Interviewer: The target is an NlpC/P60 domain-containing protein from Amycolatopsis.

Target sequence: MLSAVMVALFSGVAVQASAAPVDYEQVGDLAHTQYELGKPFVYGAAGPNSFDDSGLVKWCYAQFGVPLPRTATAQYTASRAIPDEQRRKGDLVFSGRSAVGIYYDNGDMVIPLPETGKVSLVTVKDTMTTRTLRR

Starting minibinder: QEEEELTEEEELFAHRIYFLLKGGEPPASDEDEEEEEEAAEKFFKNEKIFKQMKKLFDEFKAKGGNAEAYKEFMRKLRKFLRENQ

A model of the two together, with the target as the first chain:
């Protein structure tokens, strides 16, 4: 633990040889920025100018080197279930297997919606499930 | 009964239909499209009805797949469902 850090400092490498973890909080913050920018909903879009729900997920994660499949159903299969109380910013929130958003904070998730016409910030509902790409 | 406006129940059903038709995404392959057709067919029990709903969804996509196209999709879906009850 401490030895890995010490070795990195000696070599001028910042690292823990053990990991370069994806910063999932940055994924959630990036999704929230698309909401703040008012990016439009467009079916089939995966950024940067417009999104549908699974397109936003794919685009945000790709910015941090995590490739994801295009569809919500495939993103469901590629992620693993976790209890809601372990949910963190950047985790995925599903309604069934066909609708997906990115969890942000305070019980809210980011999801492009056809009914609002834009990337929206909405409350996670009790019927939704949390899944993660975190190892 | 009501001709123009969706009830809350009709709106939830149409919302589910949107996500079910989207559920495989726009299929990247024919196999995804076939699987989606079989699932949707179970809900409607009529091949002609399913094809019409898929046609409405294709029109939504062709009109840009945006909020305006979605409103038209919802309006047409409501009319179609009423006519086929």
């Amino acid at each position: 633990m401490l030895s890995a850090v010490m070795v990195a400092l000696f070599s001028g490498v910042a690292v823990q040889a053990s990991a370069a973890p994806v910063d999932y909080e940055q994924v959630g913050d990036l999704a929230h920025t698309q909401y703040e920018l008012g990016k439009p909903f467009v079916y089939g879009a995966a950024g940067p100018n417009s999104f549908d729900d699974s397109g936003l997920v794919k685009w945000c994660y790709a910015q941090f080197g995590v490739p994801l499949p295009r569809t919500a159903t495939a993103q469901y299969t590629a992620s693993r279930a976790i209890p809601d109380e372990q949910r963190r910013k950047g985790d995925l929130v599903f309604s069934g297997r066909s609708a997906v958003g990115i969890y942000y904070d305070n019980g809210d998730m980011v999801i492009p919606l056809p009914e609002t016409g834009k990337v929206s910030l909405v409350t996670v509902k009790d019927t939704m499930t949390t899944r993660t790409l975190r190892r | 009964q009501e001709e123009e406006e969706l009830t809350e129940e009709e709106e939830l059903f149409a919302h589910r239909i949107y996500f079910l038709l989207k559920g495989g995404e726009p299929p990247a392959s024919d196999e995804d499209e076939e699987e989606e057709e079989e699932a949707a067919e179970k809900f409607f029990k009529n091949e002609k009805i399913f094809k019409q709903m898929k046609k409405l969804f294709d029109e939504f996509k062709a009109k840009g797949g945006n909020a305006e196209a979605y409103k038209e999709f919802m309006r047409k879906l409501r009319k179609f469902l009423r006519e086929n009850q």

Designer: All structures and binding outcomes here are computed predictions, not measurements.

Interviewer: The first trial changes the binder's Phe19 to Trp and Phe60 to His. What happens?

Designer: Phe19, in helix 1, rests against the target's Ser98 and Ala99, and Phe60, in helix 3, against its Tyr43. The modelled interaction gets much weaker, with no reliable placement for the binder. Tryptophan may be too bulky or histidine too polar; the pairing hides which matters.

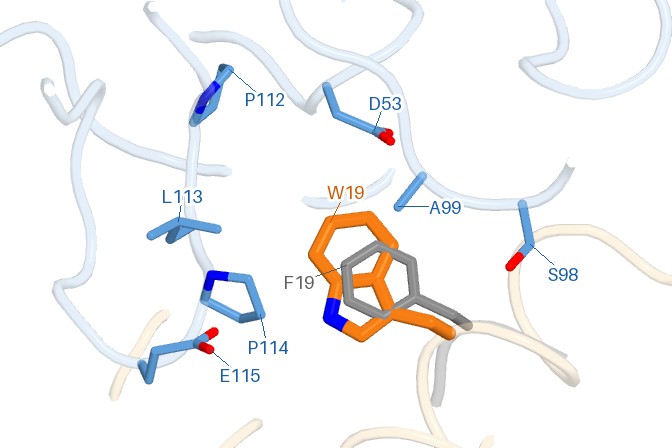
Phe19 to Trp near the target's Ser98 and Ala99, with the old side chain gray, the new one orange and target residues blue. These views use one predicted model apiece and draw its polar contacts as dashes; some don't hold up in repeat predictions, and the text doesn't count them.

Interviewer: And Gly65 to Asn?

Designer: This loop glycine forms a backbone-to-backbone hydrogen bond with the target's Tyr43. Predicted affinity decreases sharply, and the binding position becomes uncertain. The loop probably needs glycine's flexibility or small size to get so close.

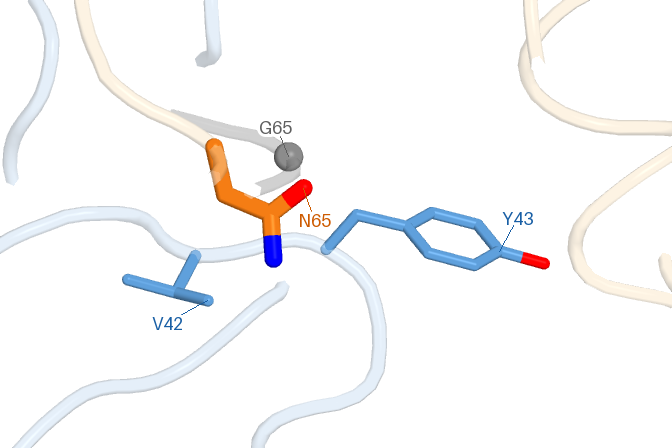
Gly65 to Asn, laid onto the earlier pose, beside the target's Val42 and Tyr43.

Interviewer: What about Gly23 to Ala?

Designer: Gly23, in helix 1, has no lasting target contact. The variant outperforms in silico and becomes the working design. The new methyl group meets the target's Ser98, and binder Phe60 gains contact with target Phe41. Alanine may fill a small gap while steadying the helix.

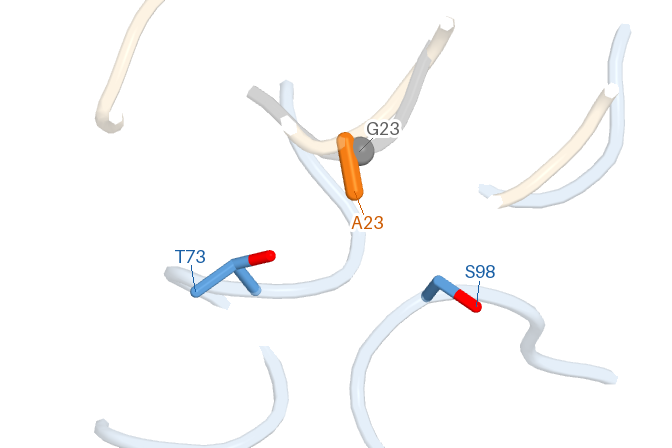
Gly23 to Ala, with the target's Thr73 and Ser98.

Interviewer: Next is Tyr18 to Leu.

Designer: In the working design, this helix 1 ring lies against the target's Pro114. With leucine, the modelled interaction gets far weaker. Position 18 loses its hold, the binder shifts, and its Lys22 and Ala23 let go of target Ser98. Aromatic faces pair well with proline, which branched leucine probably cannot imitate.

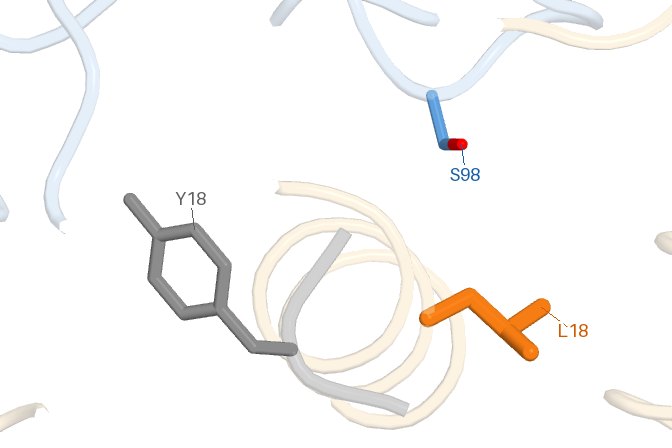
Tyr18 to Leu, with the old binder laid onto the new pose and the target's Ser98 drawn.

Interviewer: How do Phe60 to His and Tyr70 to Phe fare together?

Designer: Phe60 touches the target's Phe41 and Tyr43, while Tyr70, in helix 4, covers its Pro114 and Glu115. The pair underperforms badly in silico, leaving no dependable pose. His60 has now featured in two large setbacks, hinting that this aromatic patch disfavors a polar ring, though the lost tyrosine hydroxyl could also matter.

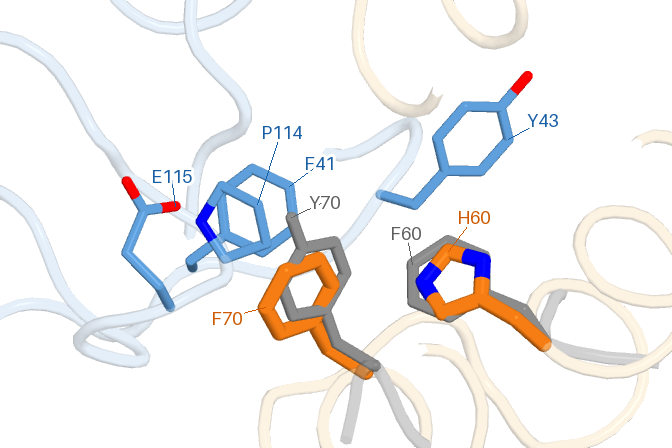
Tyr70 to Phe and Phe60 to His, with the target's Phe41, Tyr43, Pro114 and Glu115.

Interviewer: Then Leu20 to Asp with Lys61 to Gln?

Designer: Leu20, in helix 1, just grazes the target's Ser98; Lys61, in helix 3, lies along its Tyr43. Predicted affinity decreases steeply, and the binder's placement is unclear. Aspartate could unsettle the helix, or glutamine could cover the ring less well than lysine's long chain.

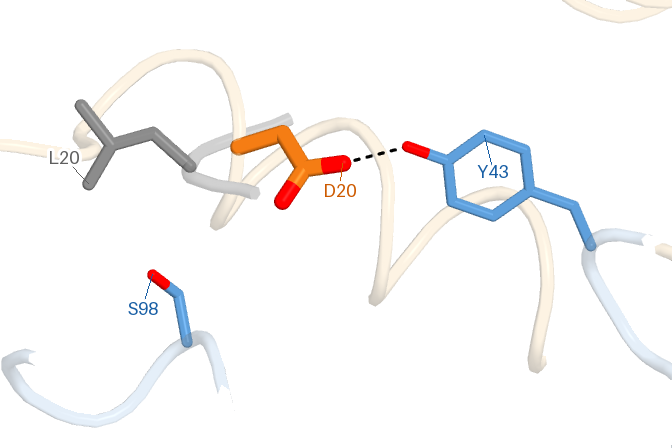
Leu20 to Asp, with the target's Tyr43 and Ser98.

Interviewer: What comes of Glu11 to Ile and Phe60 to Tyr?

Designer: Glu11, in helix 1, makes no regular target contact, and Phe60 touches the target's Phe41 and Tyr43. The modelled interaction gets weaker. Ile11 brushes target Glu115, and Tyr60 keeps Tyr43 but loses Phe41. Binder Phe19 reaches target Pro114, while Ala23 leaves Ser98. Position 60 may prefer a nonpolar ring, but that change isn't isolated.

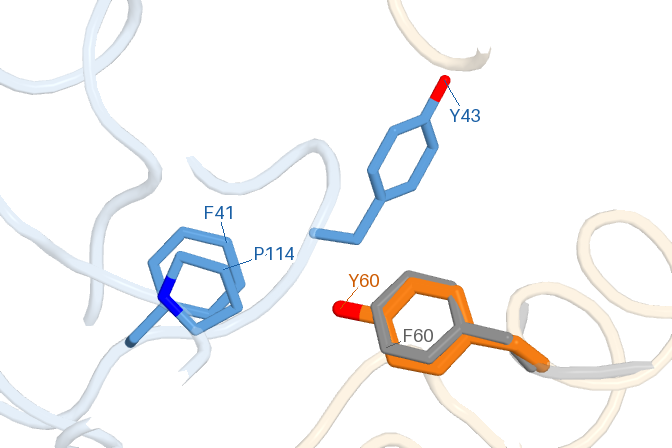
Phe60 to Tyr, with the target's Phe41, Tyr43 and Pro114.

Interviewer: And Tyr18 to Ser?

Designer: That replaces the ring on the target's Pro114. It underperforms by a wide margin in silico, with no convincing docked arrangement. Serine offers a hydroxyl but little surface, so the ring seems important.

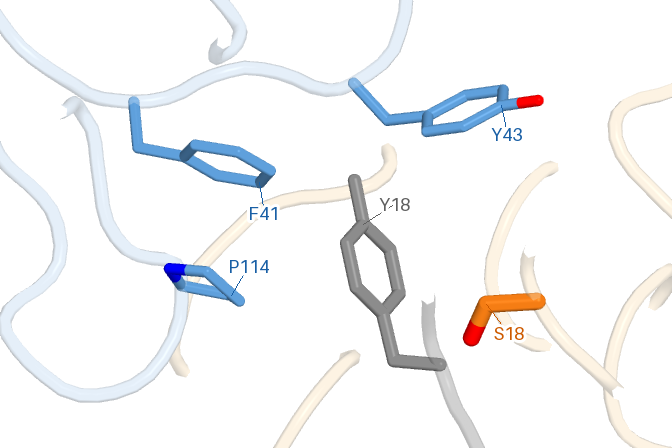
Tyr18 to Ser, with the target's Phe41, Tyr43 and Pro114.

Interviewer: Now Glu9 to Lys and Phe19 to Tyr.

Designer: Glu9, in helix 1, has no steady partner on the target; Phe19 rests on its Ser98 and Ala99. Predicted affinity increases, and both changes enter the working design. Lys9 stays clear and Tyr19 keeps the same neighbors, while binder His15 loses a hydrogen bond to target Glu115 and Phe60 leaves Phe41. These contacts don't explain the gain.

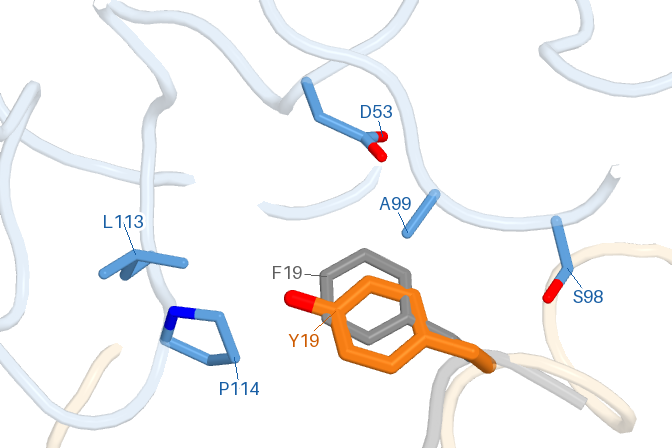
Phe19 to Tyr, with target residues including Asp53, Ser98 and Ala99.

Interviewer: What about His15 to Phe with Tyr18 to Phe?

Designer: These helix 1 residues touch the target's Glu115 and Pro114, respectively. The variant underperforms in silico, although both new rings keep those contacts. Each change removes hydrogen-bonding ability, and a nonpolar ring is plausibly a poorer neighbor for glutamate, but either could be responsible.

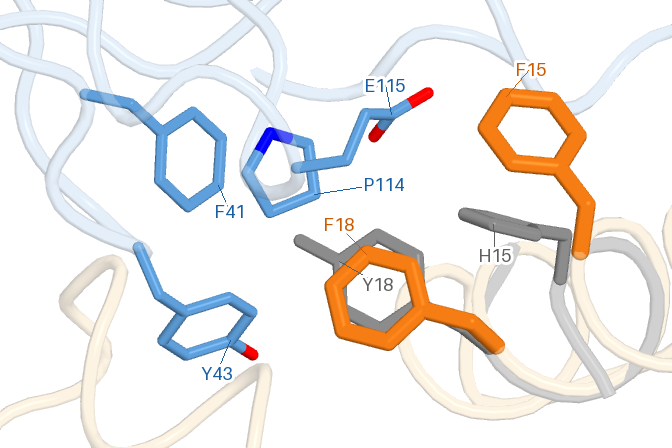
Tyr18 to Phe and His15 to Phe, with the target's Phe41, Tyr43, Pro114 and Glu115.

Interviewer: How about Ile49 to Phe and Ala67 to Gly?

Designer: Ile49, in helix 3, doesn't engage the target, and Ala67, in helix 4, skims its Pro114 and Gly117. The modelled interaction gets stronger, so both are carried forward. Phe49 remains uninvolved, while Gly67 also brushes target Phe41. Binder Tyr18 gains target Tyr43, and His15 leaves Glu115. Removing a methyl may allow a closer fit, or Phe49 may help the binder's own packing.

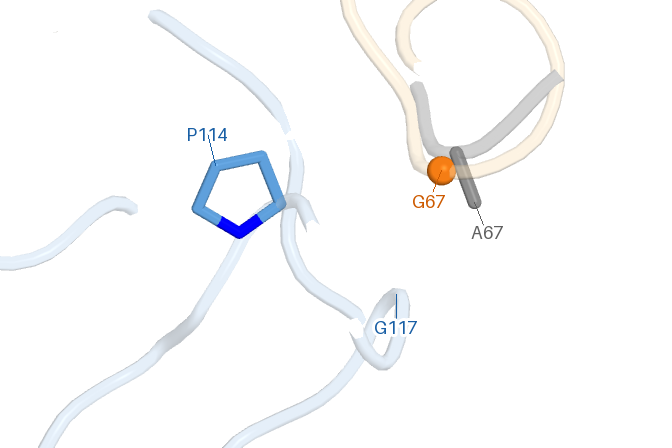
Ala67 to Gly, with the target's Pro114 and Gly117.

Interviewer: And Phe13 to Ile?

Designer: Phe13, in helix 1, has no consistent target contact. Predicted affinity increases, and the working design takes this change. Ile13 makes no contact either, but the binder's Ala23 regains target Ser98, Glu25 settles against Arg97, and Pro26 makes a backbone hydrogen bond to Ser98, while Tyr18 leaves Tyr43. The effect looks indirect, perhaps repositioning the loop after helix 1.

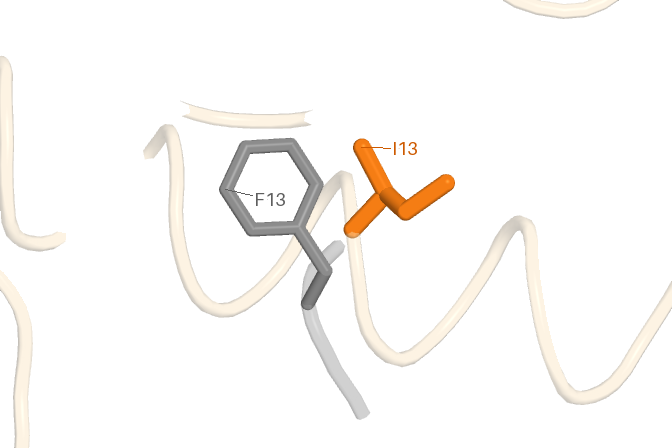
Phe13 to Ile, with no target residue near enough to draw.

Interviewer: Next come Tyr18 to Trp and Lys22 to Met.

Designer: Tyr18 sits on the target's Pro114. Lys22, also in helix 1, lies against target Tyr43, forms a salt bridge with Asp53 and hydrogen-bonds to the Ser98 backbone. The modelled interaction gets much weaker, and the pose moves. Trp18 touches Phe41 and Pro114; Met22 touches Phe41 and Tyr43, bonding to the latter through its backbone. Binder Glu31 gains a salt bridge with target Arg97, but the loop's bonds to Ser95 and Ser98 go. Losing lysine's charged anchor is a likely cause, though tryptophan's bulk may contribute.

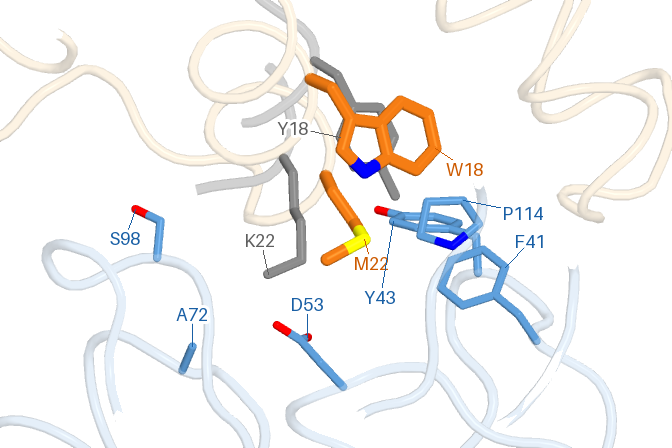
Lys22 to Met and Tyr18 to Trp, with target residues including Tyr43, Asp53, Ser98 and Pro114.

Interviewer: What does Glu25 to Val do?

Designer: This loop glutamate leans on the target's Arg97. Predicted affinity decreases. Valine loses that contact, and the backbone hydrogen bonds from binder Pro26 and Ala28 to target Ser98 and Ser95 vanish. A long, acidic side chain beside arginine probably helps seat the loop.

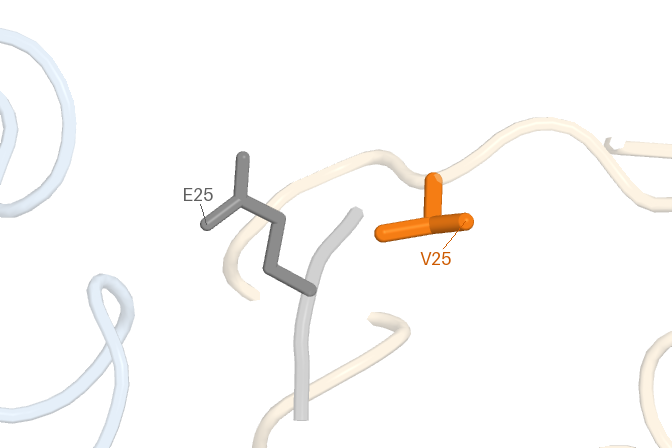
Glu25 to Val, with the old binder laid onto the new pose and no target residue close enough to draw.

Interviewer: And Pro27 to Val?

Designer: Pro27, in the same loop, lightly touches the target's Ser95, Gly96 and Ser98. The change underperforms in silico. Valine grazes Arg97 and Ser98, but the binder's Ala23, Glu25 and Pro26 lose their contacts. Proline's rigidity may hold its neighbors in place.

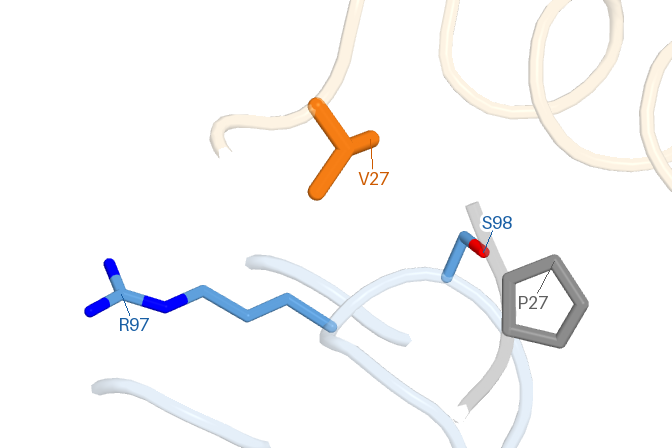
Pro27 to Val, with the old binder laid onto the new pose, beside the target's Arg97 and Ser98.

Interviewer: How does Gly64 to Leu fare?

Designer: Gly64, in the loop after helix 3, has only glancing contact with the target's Val42. The modelled interaction gets far weaker. Leucine touches Val42 just as lightly, but the binder shifts and loses contacts with target Arg97 and Ser98. This turn may require a backbone shape that leucine resists.

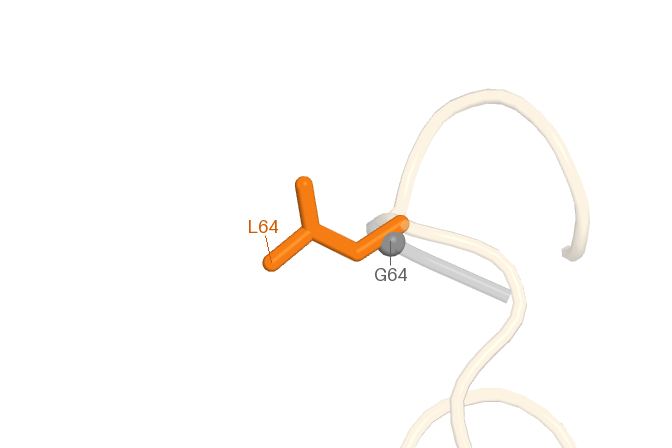
Gly64 to Leu, with no target residue within drawing range.

Interviewer: Then Lys61 to Trp with Gly65 to Phe?

Designer: Both meet the target's Tyr43, Lys61 by packing and Gly65 by a backbone hydrogen bond. Predicted affinity decreases greatly, and no trustworthy pose emerges. The earlier asparagine result suggests that replacing Gly65 could suffice, leaving tryptophan's role unknown.

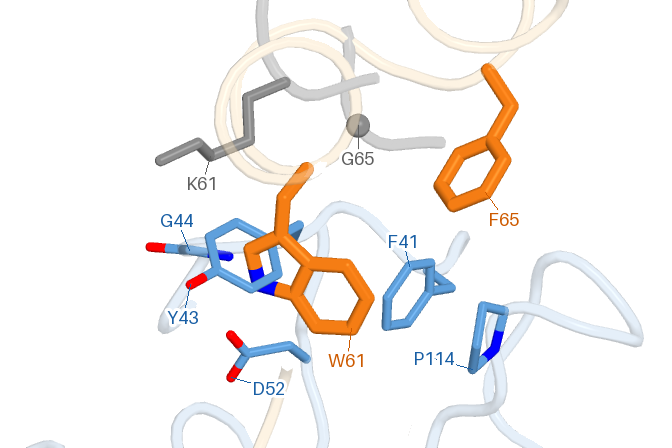
Lys61 to Trp and Gly65 to Phe, laid onto the earlier pose, with target residues including Phe41 and Tyr43.

Interviewer: And Lys22 to Thr with Gly65 to Met?

Designer: Lys22 engages the target's Tyr43, Asp53 and Ser98, and Gly65 bonds to the Tyr43 backbone. The pair heavily underperforms in silico, without a credible placement. Short, neutral threonine cannot supply the salt bridge, and methionine probably distorts the loop; either might be enough.

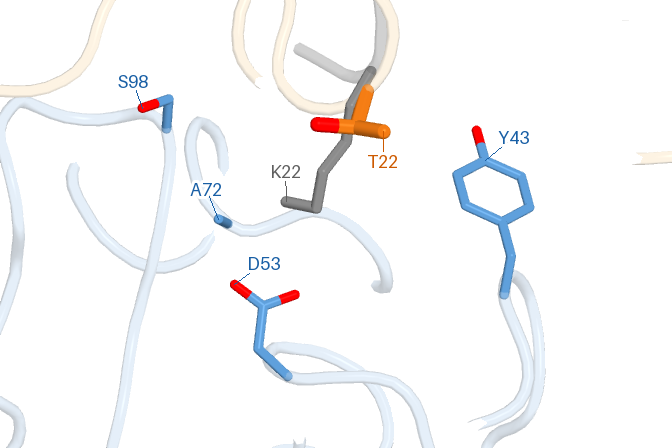
Lys22 to Thr, laid onto the earlier pose, with the target's Tyr43, Asp53, Ala72 and Ser98.

Interviewer: Which design comes out best overall?

Designer: The one carrying Glu9 to Lys, Phe13 to Ile, Phe19 to Tyr, Gly23 to Ala, Ile49 to Phe and Ala67 to Gly. It far outperforms the start in silico, with a confidently predicted interface.

Final sequence: QEEEELTEKEELIAHRIYYLLKAGEPPASDEDEEEEEEAAEKFFKNEKFFKQMKKLFDEFKAKGGNGEAYKEFMRKLRKFLRENQ

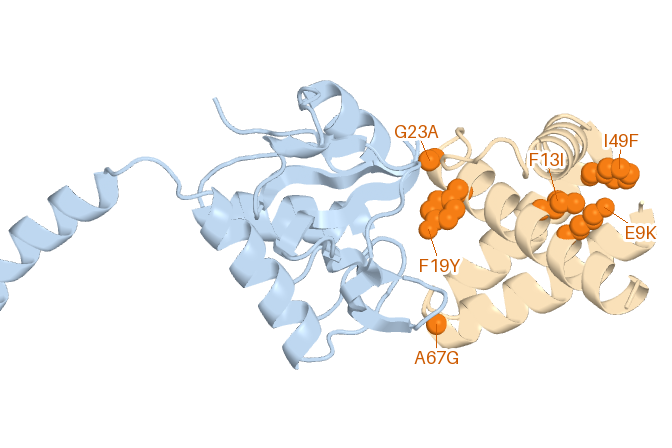
The whole final complex, with the target pale blue, the binder pale orange and side chains that differ from the start as orange spheres.

Interviewer: So what does this target want from a binder?

Designer: The predictions favor surrounding the target's Tyr43 with the binder's Phe57, Phe60, Lys61 and Lys22, with Gly65 bonding to its backbone. Position 22 appears to need a long, positive side chain that also reaches target Asp53. Against target Pro114 and Glu115, they favor the binder's Tyr18 and Tyr70, plus a hydrogen-bonding His15.

Around target Ser98, they favor a ring at binder position 19 and a small alanine at 23. The following loop does best with Glu25 beside target Arg97, a rigid Pro27, and backbone bonds from Pro26 and Ala28 to target Ser98 and Ser95. Residues away from the target, such as Ile13, can help indirectly.

The predictions argue against replacing the binder's Gly64 or Gly65, removing the ring at 18, or putting valine at 25 or 27. Polar rings at 60 and a neutral residue at 22 also look unfavorable, though that evidence comes only from paired changes.